# Mutating a nanobody against an Aspergillus stress-response protein

Our target was the stress-response A/B barrel domain-containing protein from Aspergillus.

Target sequence: MTILHLVLFQFKSEVAPATQQEILQEFLTLPQKCEDALQNLYIRGIRGGVECTPGASSNFTHVFIVEFNSMQQREYYKSVDPVHVDFASRIMPLLRFIKISVFQESKFLGQ

Starting nanobody, numbered sequentially along its chain: AVQLQASGGGFVQPGGSLRLSCAASGFTSDNVNMGWFRQAPGKEREFVSAIRSSDGRTYYADSVKGRFTISRDNSKNTVYLQMNSLRAEDTATYYCAAREITESNRYSRGYPVYWGQGTQVTVSS

Here is the predicted structure of the unmutated complex.
Amino acid sequence: MTILHLVLFQFKSEVAPATQQEILQEFLTLPQKCEDALQNLYIRGIRGGVECTPGASSNFTHVFIVEFNSMQQREYYKSVDPVHVDFASRIMPLLRFIKISVFQESKFLGQ
Amino acid sequence: AVQLQASGGGFVQPGGSLRLSCAASGFTSDNVNMGWFRQAPGKEREFVSAIRSSDGRTYYADSVKGRFTISRDNSKNTVYLQMNSLRAEDTATYYCAAREITESNRYSRGYPVYWGQGTQVTVSS
């Protein structure tokens, strides 16, 4: 089972480009840092990017996808993992907009 | 062979208490992280609590914080889960889990977690 945790956000305008880059790189390092409570690395992968559609008028400029093997791992990531909890607490004040969606890959109504 | 023996389940009224224990044997070292998961019928297995061998750090799911306490005996072979203020929603099979930490597996994926057979906890009036 593949669980996808989608994060869309925009930085506040006062956040310097160098600071933004540091945060984006740190986000991509979480799969090598985040451990579950038994010290397993449990994040399958993280990918991300910047909106590249010409003329896009979304409130969101950045998209990240965090992959897990189960909802249990995703709930641990959100609420328990001290590495992610600390990371999230540092970046949330720097964001103007954020939206999170969590879904099972390729599961639709009636599946 | 690694063995995890969970015990202490039973029937209890809402608001009651139970203490689960899990005895571990067959590990080659005492650097073993241990914890508890639970599964209710028709639901996915969920994390409950864990204790880290190296520093004794404890972890709890939000749903059990303040009601459950994990501990480990002086030998580090047995962990306990003290469950207070039990609710109907805590009804599940409780599984002990363990992972031995070695130099070769410390930062790896896919190293095995060993599972006990589980002990039933039923909270009902």
């Amino acid at each position: 089972m593949t669980i996808l945790h989608l994060v869309l956000f925009q930085f506040k305008s006062e956040v310097a480009p160098a600071t933004q880059q540091e945060i984006l790189q740190e986000f991509l390092t979480l799969p090598q840092k985040c451990e579950d409570a038994l010290q397993n690395l449990y994040i399958r992968g993280i990918r991300g990017g910047v909106e590249c559609t010409p003329g896009a008028s979304s409130n969101f400029t950045h998209v990240f996808i965090v992959e897990f093997n189960s909802m249990q791992q995703r709930e641990y990531y959100k609420s328990v993992d001290p590495v992610h909890v600390d990371f999230a607490s540092r970046i949330m004040p720097l964001l103007r907009f954020i939206k999170i969606s969590v879904f099972q890959e390729s599961k639709f109504l009636g599946q | 062979a690694v063995q995890l023996q969970a015990s202490g389940g039973g029937f209890v009224q809402p608001g009651g208490s139970l203490r689960l224990s899990c005895a571990a044997s067959g590990f080659t070292s005492d650097n073993v992280n241990m914890g508890w998961f639970r599964q209710a019928p028709g639901k996915e297995r969920e994390f409950v609590s864990a204790i880290r061998s190296s520093d004794g750090r404890t972890y709890y799911a939000d749903s059990v914080k303040g009601r459950f306490t994990i501990s480990r005996d002086n030998s580090k072979n047995t962990v306990y889960l003290q469950m207070n203020s039990l609710r109907a929603e805590d009804t599940a099979t409780y599984y002990c889990a363990a992972r031995e930490i070695t130099e070769s597996n410390r930062y790896s994926r896919g190293y095995p977690v060993y599972w006990g057979q589980g002990t039933q906890v039923t909270v009902s009036s």

None of these binders was made or assayed, so every structure and outcome is a computed prediction.

## Around the target's Glu35 to Ile43 loop

Let's begin with p.Arg57Met/p.Val113Gly, a pair of nanobody mutations predicted to be harmful. Arg57 in CDR2 had only grazed target Pro82, while Val113 in CDR3 had rested against target Leu38. The variant had no reliable pose. Glycine may have uncovered that leucine, but we couldn't separate the two mutations.

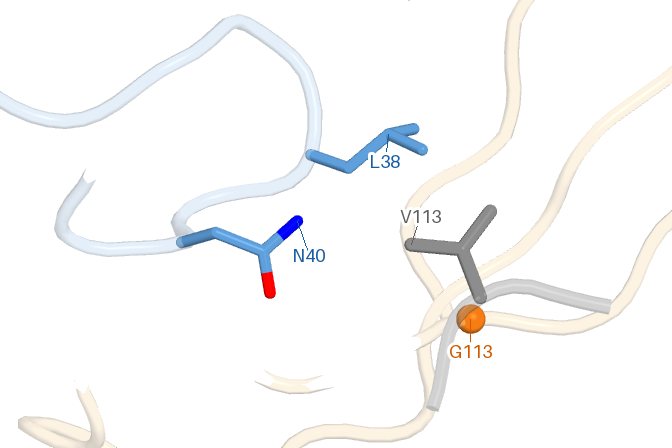
The p.Val113Gly site, with the old side chain gray, the new residue orange, and target Leu38 and Asn40 blue. These views use one predicted model apiece and draw its polar contacts as dashes; some don't hold up in repeat predictions, and the text doesn't count them.

In round two, p.Arg109Lys in CDR3 sent computed binding down. The arginine had hydrogen-bonded to the backbone of target Pro31 and Ile43 and leaned on Leu41. Lysine kept the charge but gave no dependable complex, suggesting that arginine's reach and branched hydrogen-bonding tip mattered in this design.

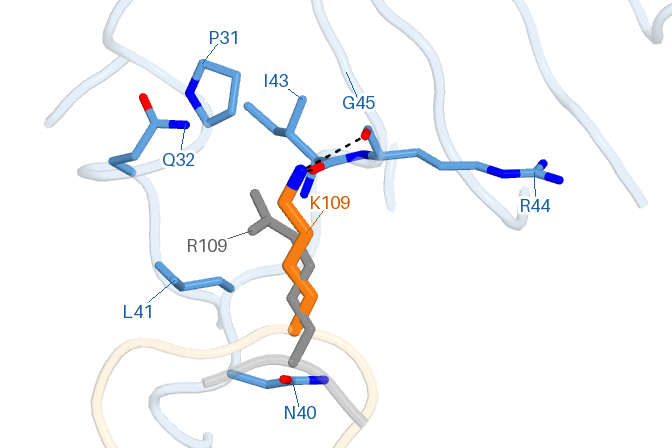
The p.Arg109Lys site near target Pro31, Leu41, Ile43 and Arg44.

Next came p.Arg52Glu in CDR2, predicted to be very harmful. Arg52 had formed a salt bridge with target Glu35 and lain against Gln39. No convincing pose emerged, plausibly because two negative charges now faced each other.

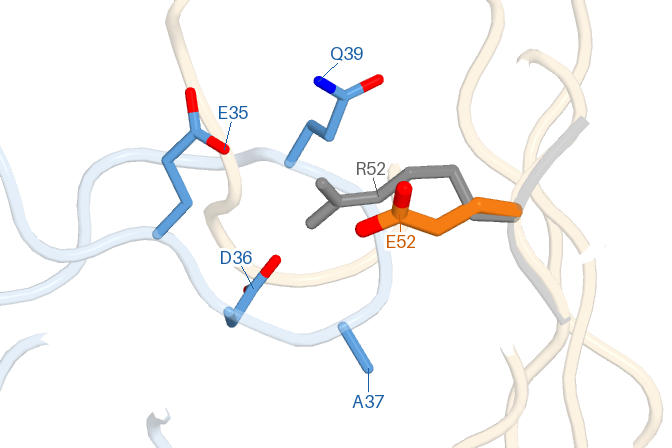
The p.Arg52Glu variant laid onto the earlier pose, near target Glu35 and Gln39.

With p.Ser108Pro in CDR3, computed binding went down sharply. The serine had hardly reached target Asn40 and Leu41, so its contacts didn't explain why the pose became uncertain. Proline restricts the backbone and may have distorted the loop.

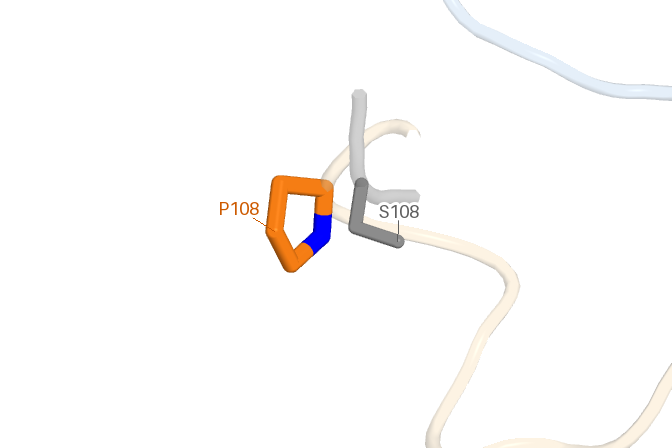
A close-up of p.Ser108Pro, with no target residue near enough to draw.

Round five, p.Tyr107Arg/p.Arg109Lys, was predicted to be harmful. Tyr107 in CDR3 had merely brushed target Glu35 and Leu41, and the variant couldn't be placed reliably. Since lysine at 109 had already been unfavorable alone, we learned little about the tyrosine.

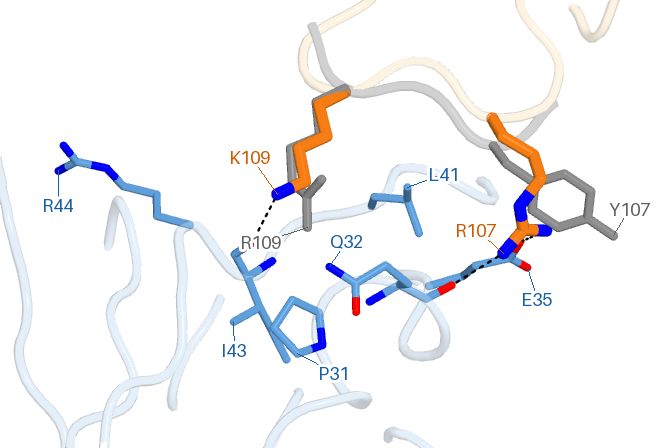
The p.Tyr107Arg/p.Arg109Lys sites with target Pro31, Glu35, Leu41 and Ile43.

For p.Ser108Phe/p.Arg109Ile, computed binding went a long way down, and no clear pose remained. Isoleucine couldn't supply arginine's side-chain hydrogen bonds to the target backbone, while phenylalanine added bulk next door. Either could have been responsible.

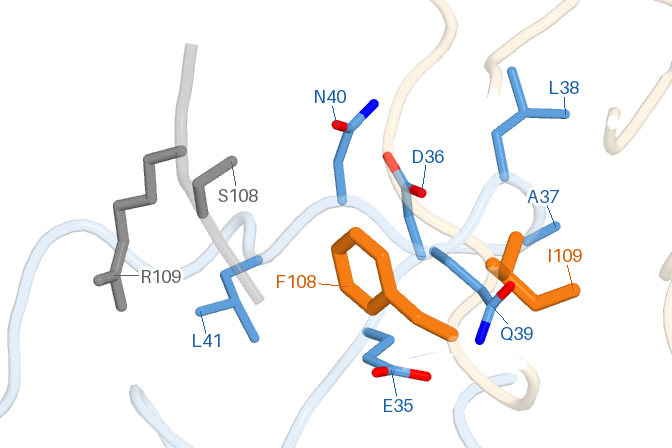
The p.Ser108Phe/p.Arg109Ile variant laid onto the earlier pose, beside target Glu35 through Leu41.

Round seven combined p.Arg52Gln/p.Arg109Val, and computed binding went down. The pair removed both the charge facing target Glu35 and the side chain bonding to target Pro31 and Ile43. With the pose unresolved, we couldn't divide the cost between them.

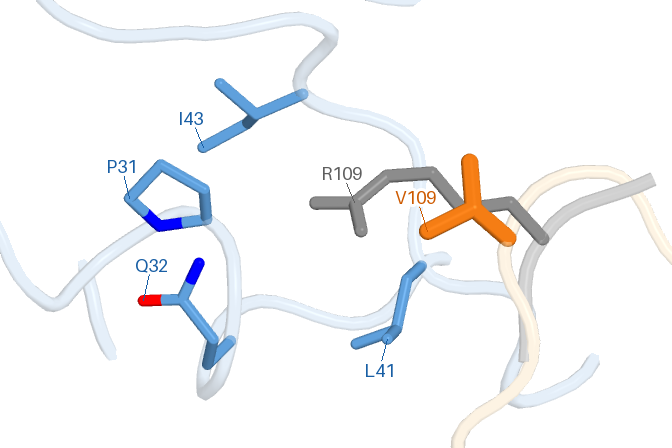
The p.Arg109Val site with target Pro31, Gln32, Leu41 and Ile43.

What about p.Arg52His? It was predicted to be harmless, with no clear gain. Histidine gave up the salt bridge but stayed against target Gln39 and hydrogen-bonded to the backbone of Ala37. Meanwhile, the nanobody's Arg106 paired with target Glu35, which may have compensated. The starting nanobody remained the best design so far.

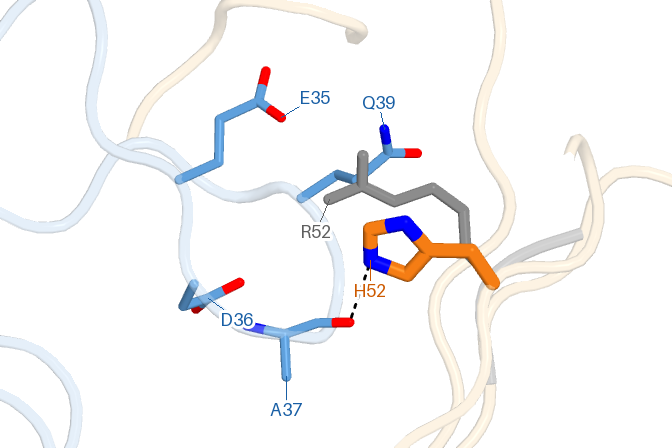
The p.Arg52His site with target Glu35, Asp36, Ala37 and Gln39.

In round nine, p.Ser108Lys was predicted to be helpful, and it gave us a new best design so far. Like serine, lysine only skimmed target Asn40 and Leu41, so the contacts didn't explain the gain. We carried Lys108 forward.

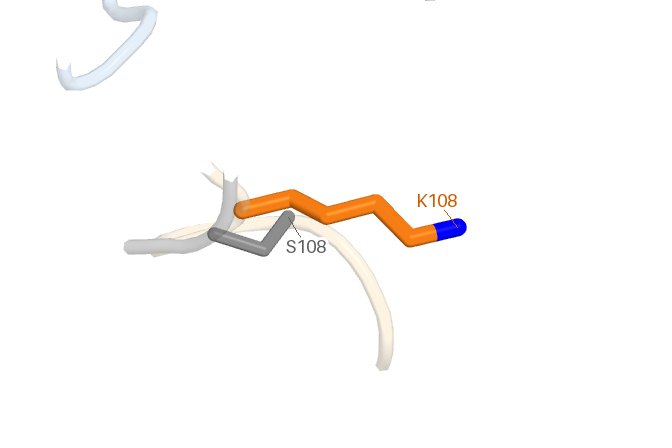
A close-up of p.Ser108Lys, with no target residue within drawing range.

## Facing target Leu38, Gln39 and Asn40

On that background, p.Arg99Tyr in CDR3 drove computed binding steeply down. Arg99 had lain along target Leu38 and Asn40, hydrogen-bonding to Asn40 and the backbone of Gln39. Tyrosine yielded no trustworthy pose, perhaps because a rigid ring couldn't reach the same partners.

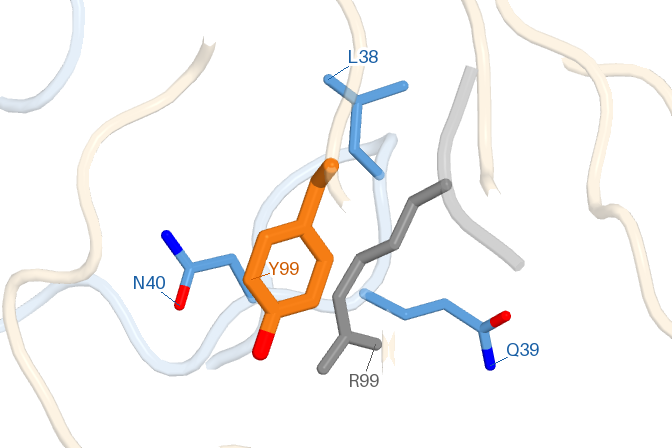
The p.Arg99Tyr site with target Leu38, Gln39 and Asn40.

Round eleven brought p.Ile101Thr, also in CDR3, and it was predicted to be very harmful. Ile101 had made only glancing contact with target Leu38 and Gln39 in this design, too little to explain the loss of a reliable pose. Its hydrophobic bulk may have supported the nanobody's own loop.

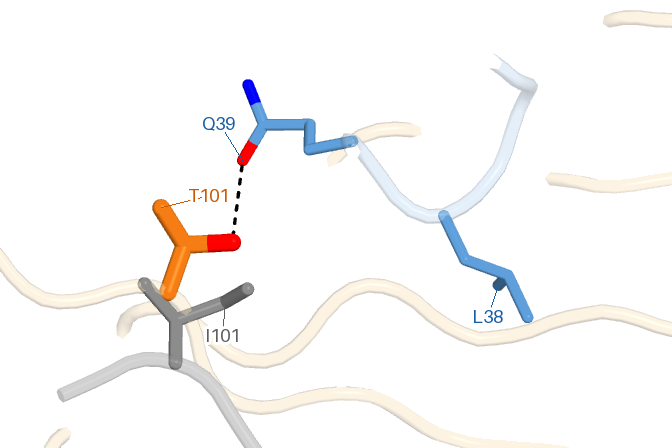
The p.Ile101Thr site beside target Leu38 and Gln39.

With the CDR3 pair p.Arg106Thr/p.Val113Trp, computed binding went down heavily. Arg106 had sat at the fringe of target Glu35 and Gln39, and Val113 against Leu38. The variant had no settled placement. Tryptophan might have crowded the leucine, though the lost charge could also have mattered.

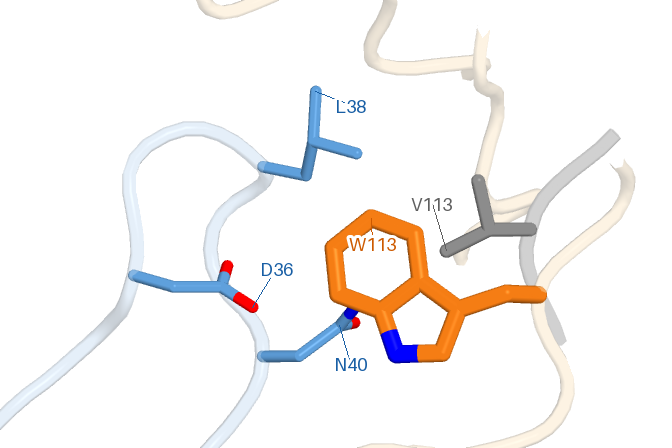
The p.Val113Trp site with target Asp36, Leu38 and Asn40.

Then came p.Asn33Met/p.Ile101Leu, predicted to be strongly harmful. Asn33 in CDR1 had nestled against target Leu38, hydrogen-bonding to its backbone and to Gln39. Methionine lacked the amide for those bonds, but leucine also reshaped position 101, so the uncertain pose couldn't be pinned on either.

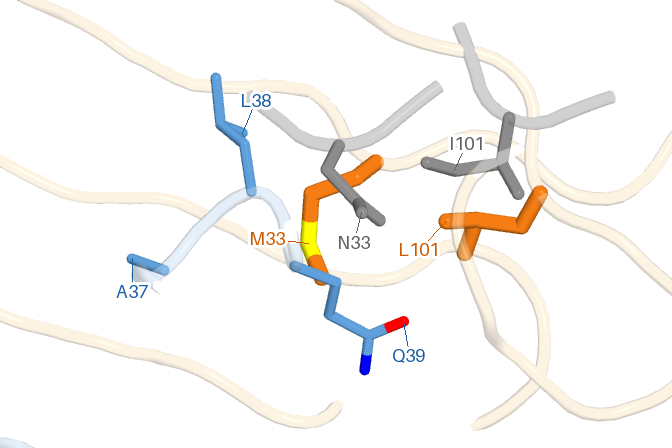
The p.Asn33Met/p.Ile101Leu sites with target Ala37, Leu38 and Gln39.

In round fourteen, p.Asn33Thr took computed binding down. Threonine touched target Leu38 and Gln39 and still hydrogen-bonded to Gln39, but the bond to Leu38's backbone was gone. Elsewhere, nanobody Phe37 met target Leu38, while nanobody Ser53 bonded to target Gln39 and Ile101 settled against it. Nanobody Phe47 and Tyr59 lost touch with target Gln72 and Ala37, respectively. Apparently the new contacts didn't make up for the old.

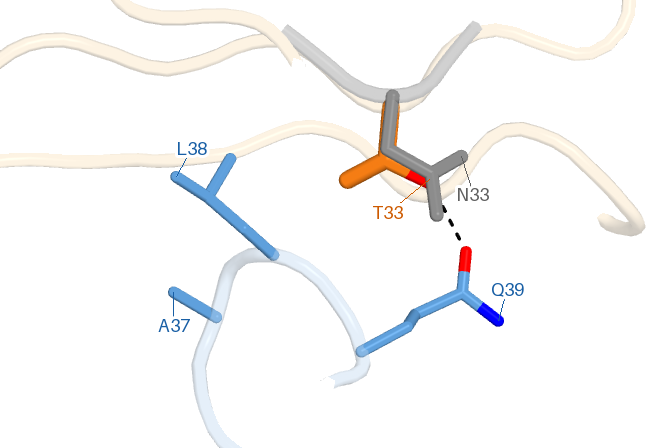
The p.Asn33Thr site with target Ala37, Leu38 and Gln39.

## The target loop and the adjoining strand

Round fifteen, p.Gly110Asp/p.Tyr111Gly in CDR3, sent computed binding up substantially. Gly110 had scarcely met target Asn40 and Leu41, and Tyr111 had no consistent partner. Now Asp110 formed a salt bridge with Arg44 on a target strand, hydrogen bonds with target Asn69 and Gln73, and a backbone-to-backbone bond with Leu41. The backbone of nanobody Gly111 bonded to target Asn40.

The carboxylate seemed well suited to that positive, polar patch, and glycine may have let the loop bend toward it, although neither mutation was tried alone. Both joined Lys108 in the best design so far.

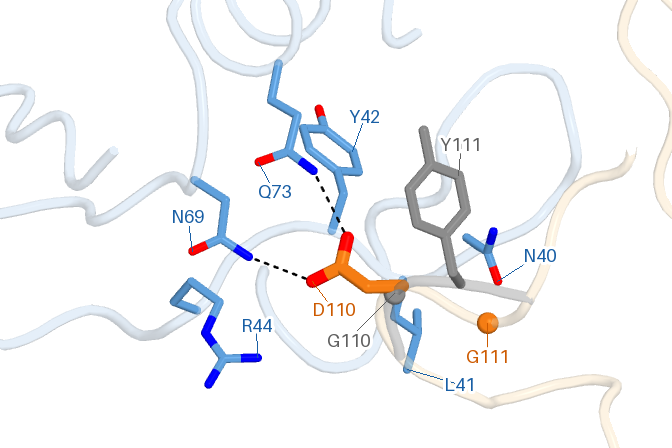
The p.Gly110Asp/p.Tyr111Gly sites with target Asn40, Leu41, Arg44, Asn69 and Gln73.

From there, p.Asn33His was predicted to be very harmful. Asparagine had still been bonding to target Gln39 and the Leu38 backbone, whereas histidine gave no credible pose. Together with the threonine result, this suggested that size and geometry mattered here as well as polarity.

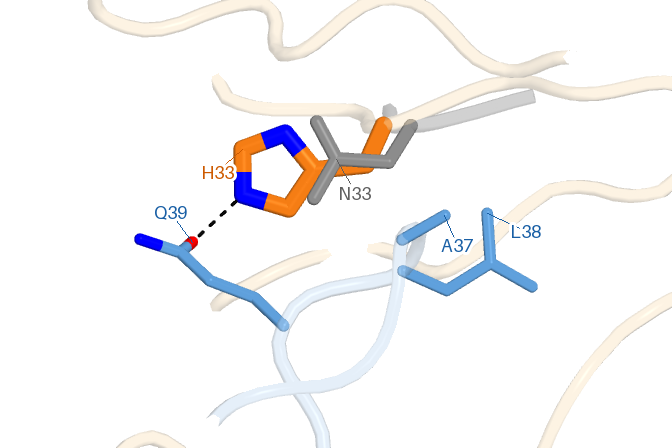
The p.Asn33His site with target Ala37, Leu38 and Gln39.

With p.Tyr107Gly, computed binding stayed about level. Tyrosine had lightly touched target Glu35 and Leu41, and glycine kept only the faint Leu41 contact. Nanobody Arg106 lost a salt bridge it had by then formed with target Glu35, apparently at little net cost. We kept the tyrosine.

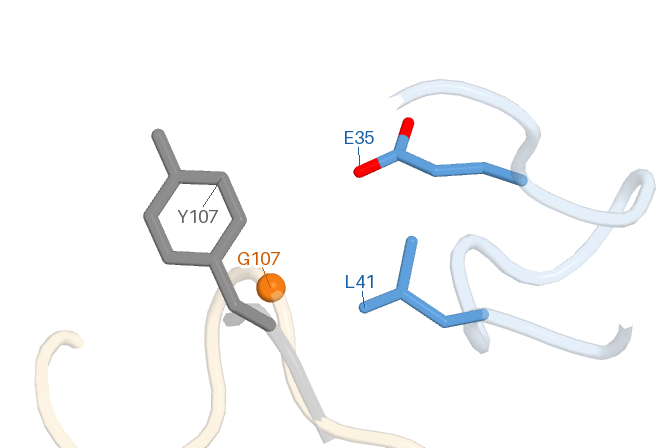
The p.Tyr107Gly site beside target Glu35 and Leu41.

In round eighteen, p.Arg109Phe was predicted to be harmless, though no improvement, and wasn't carried forward. Arginine had bonded to the backbone of target Pro31 and Ile43 but also sat close to the positive Arg44. Phenylalanine instead lay against target Leu41, Tyr42, Ile43 and Arg44, while the nanobody's framework Glu44 lost contact with target Met1. Broader packing and less repulsion may have offset the missing bonds.

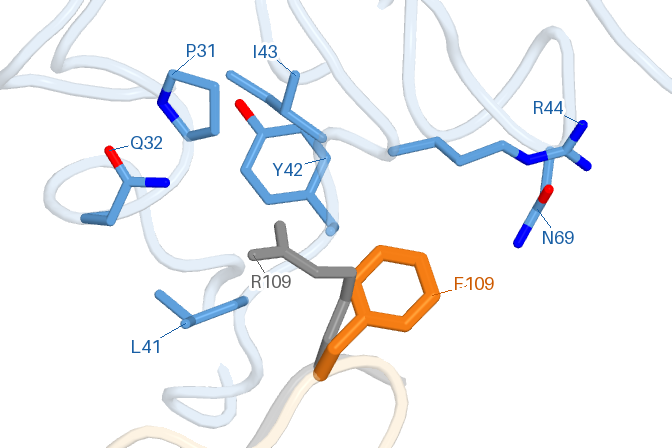
The p.Arg109Phe site with target Pro31, Leu41, Tyr42, Ile43 and Arg44.

## The interface as a whole

So where did we end up? The overall best carried p.Ser108Lys/p.Gly110Asp/p.Tyr111Gly. Its computed binding was far above that of the starting design, and its interface was predicted with moderate confidence.

Final nanobody: AVQLQASGGGFVQPGGSLRLSCAASGFTSDNVNMGWFRQAPGKEREFVSAIRSSDGRTYYADSVKGRFTISRDNSKNTVYLQMNSLRAEDTATYYCAAREITESNRYKRDGPVYWGQGTQVTVSS

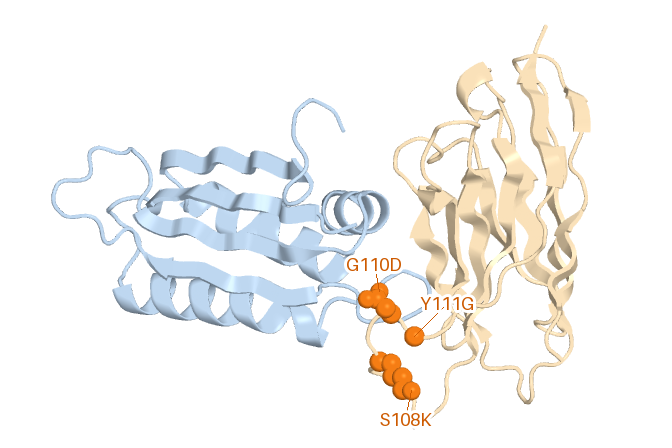
The whole final complex, with the target pale blue, the binder pale orange, and side chains that differ from the start as orange spheres.

What did this target want? The predictions favored hydrogen bonds along its Glu35 to Ile43 loop, many of them to the backbone. On the nanobody, that meant asparagine at 33 and arginine at 99, with hydrophobic Ile101 and Val113 alongside. They also favored aspartate at 110 together with glycine at 111, extending the interface to target Arg44, Asn69 and Gln73, and lysine at 108 for reasons that remained unclear. Nanobody Phe47, Ala50 and Tyr59 covered target Ala37, with the two aromatics reaching nearby helical residues, but these were never varied.

Some nanobody positions had latitude. Position 52 accepted arginine or histidine, with target Glu35 paired either way. In the design carrying Asp110 and Gly111, position 107 tolerated glycine and 109 tolerated phenylalanine, although lysine at 109 had been unfavorable in the starting design.

The predictions argued against glutamate at 52, proline at 108, tyrosine at 99, threonine at 101, and threonine or histidine at 33. And as positions 101 and 108 showed us, little contact with the target didn't make a residue safe to change.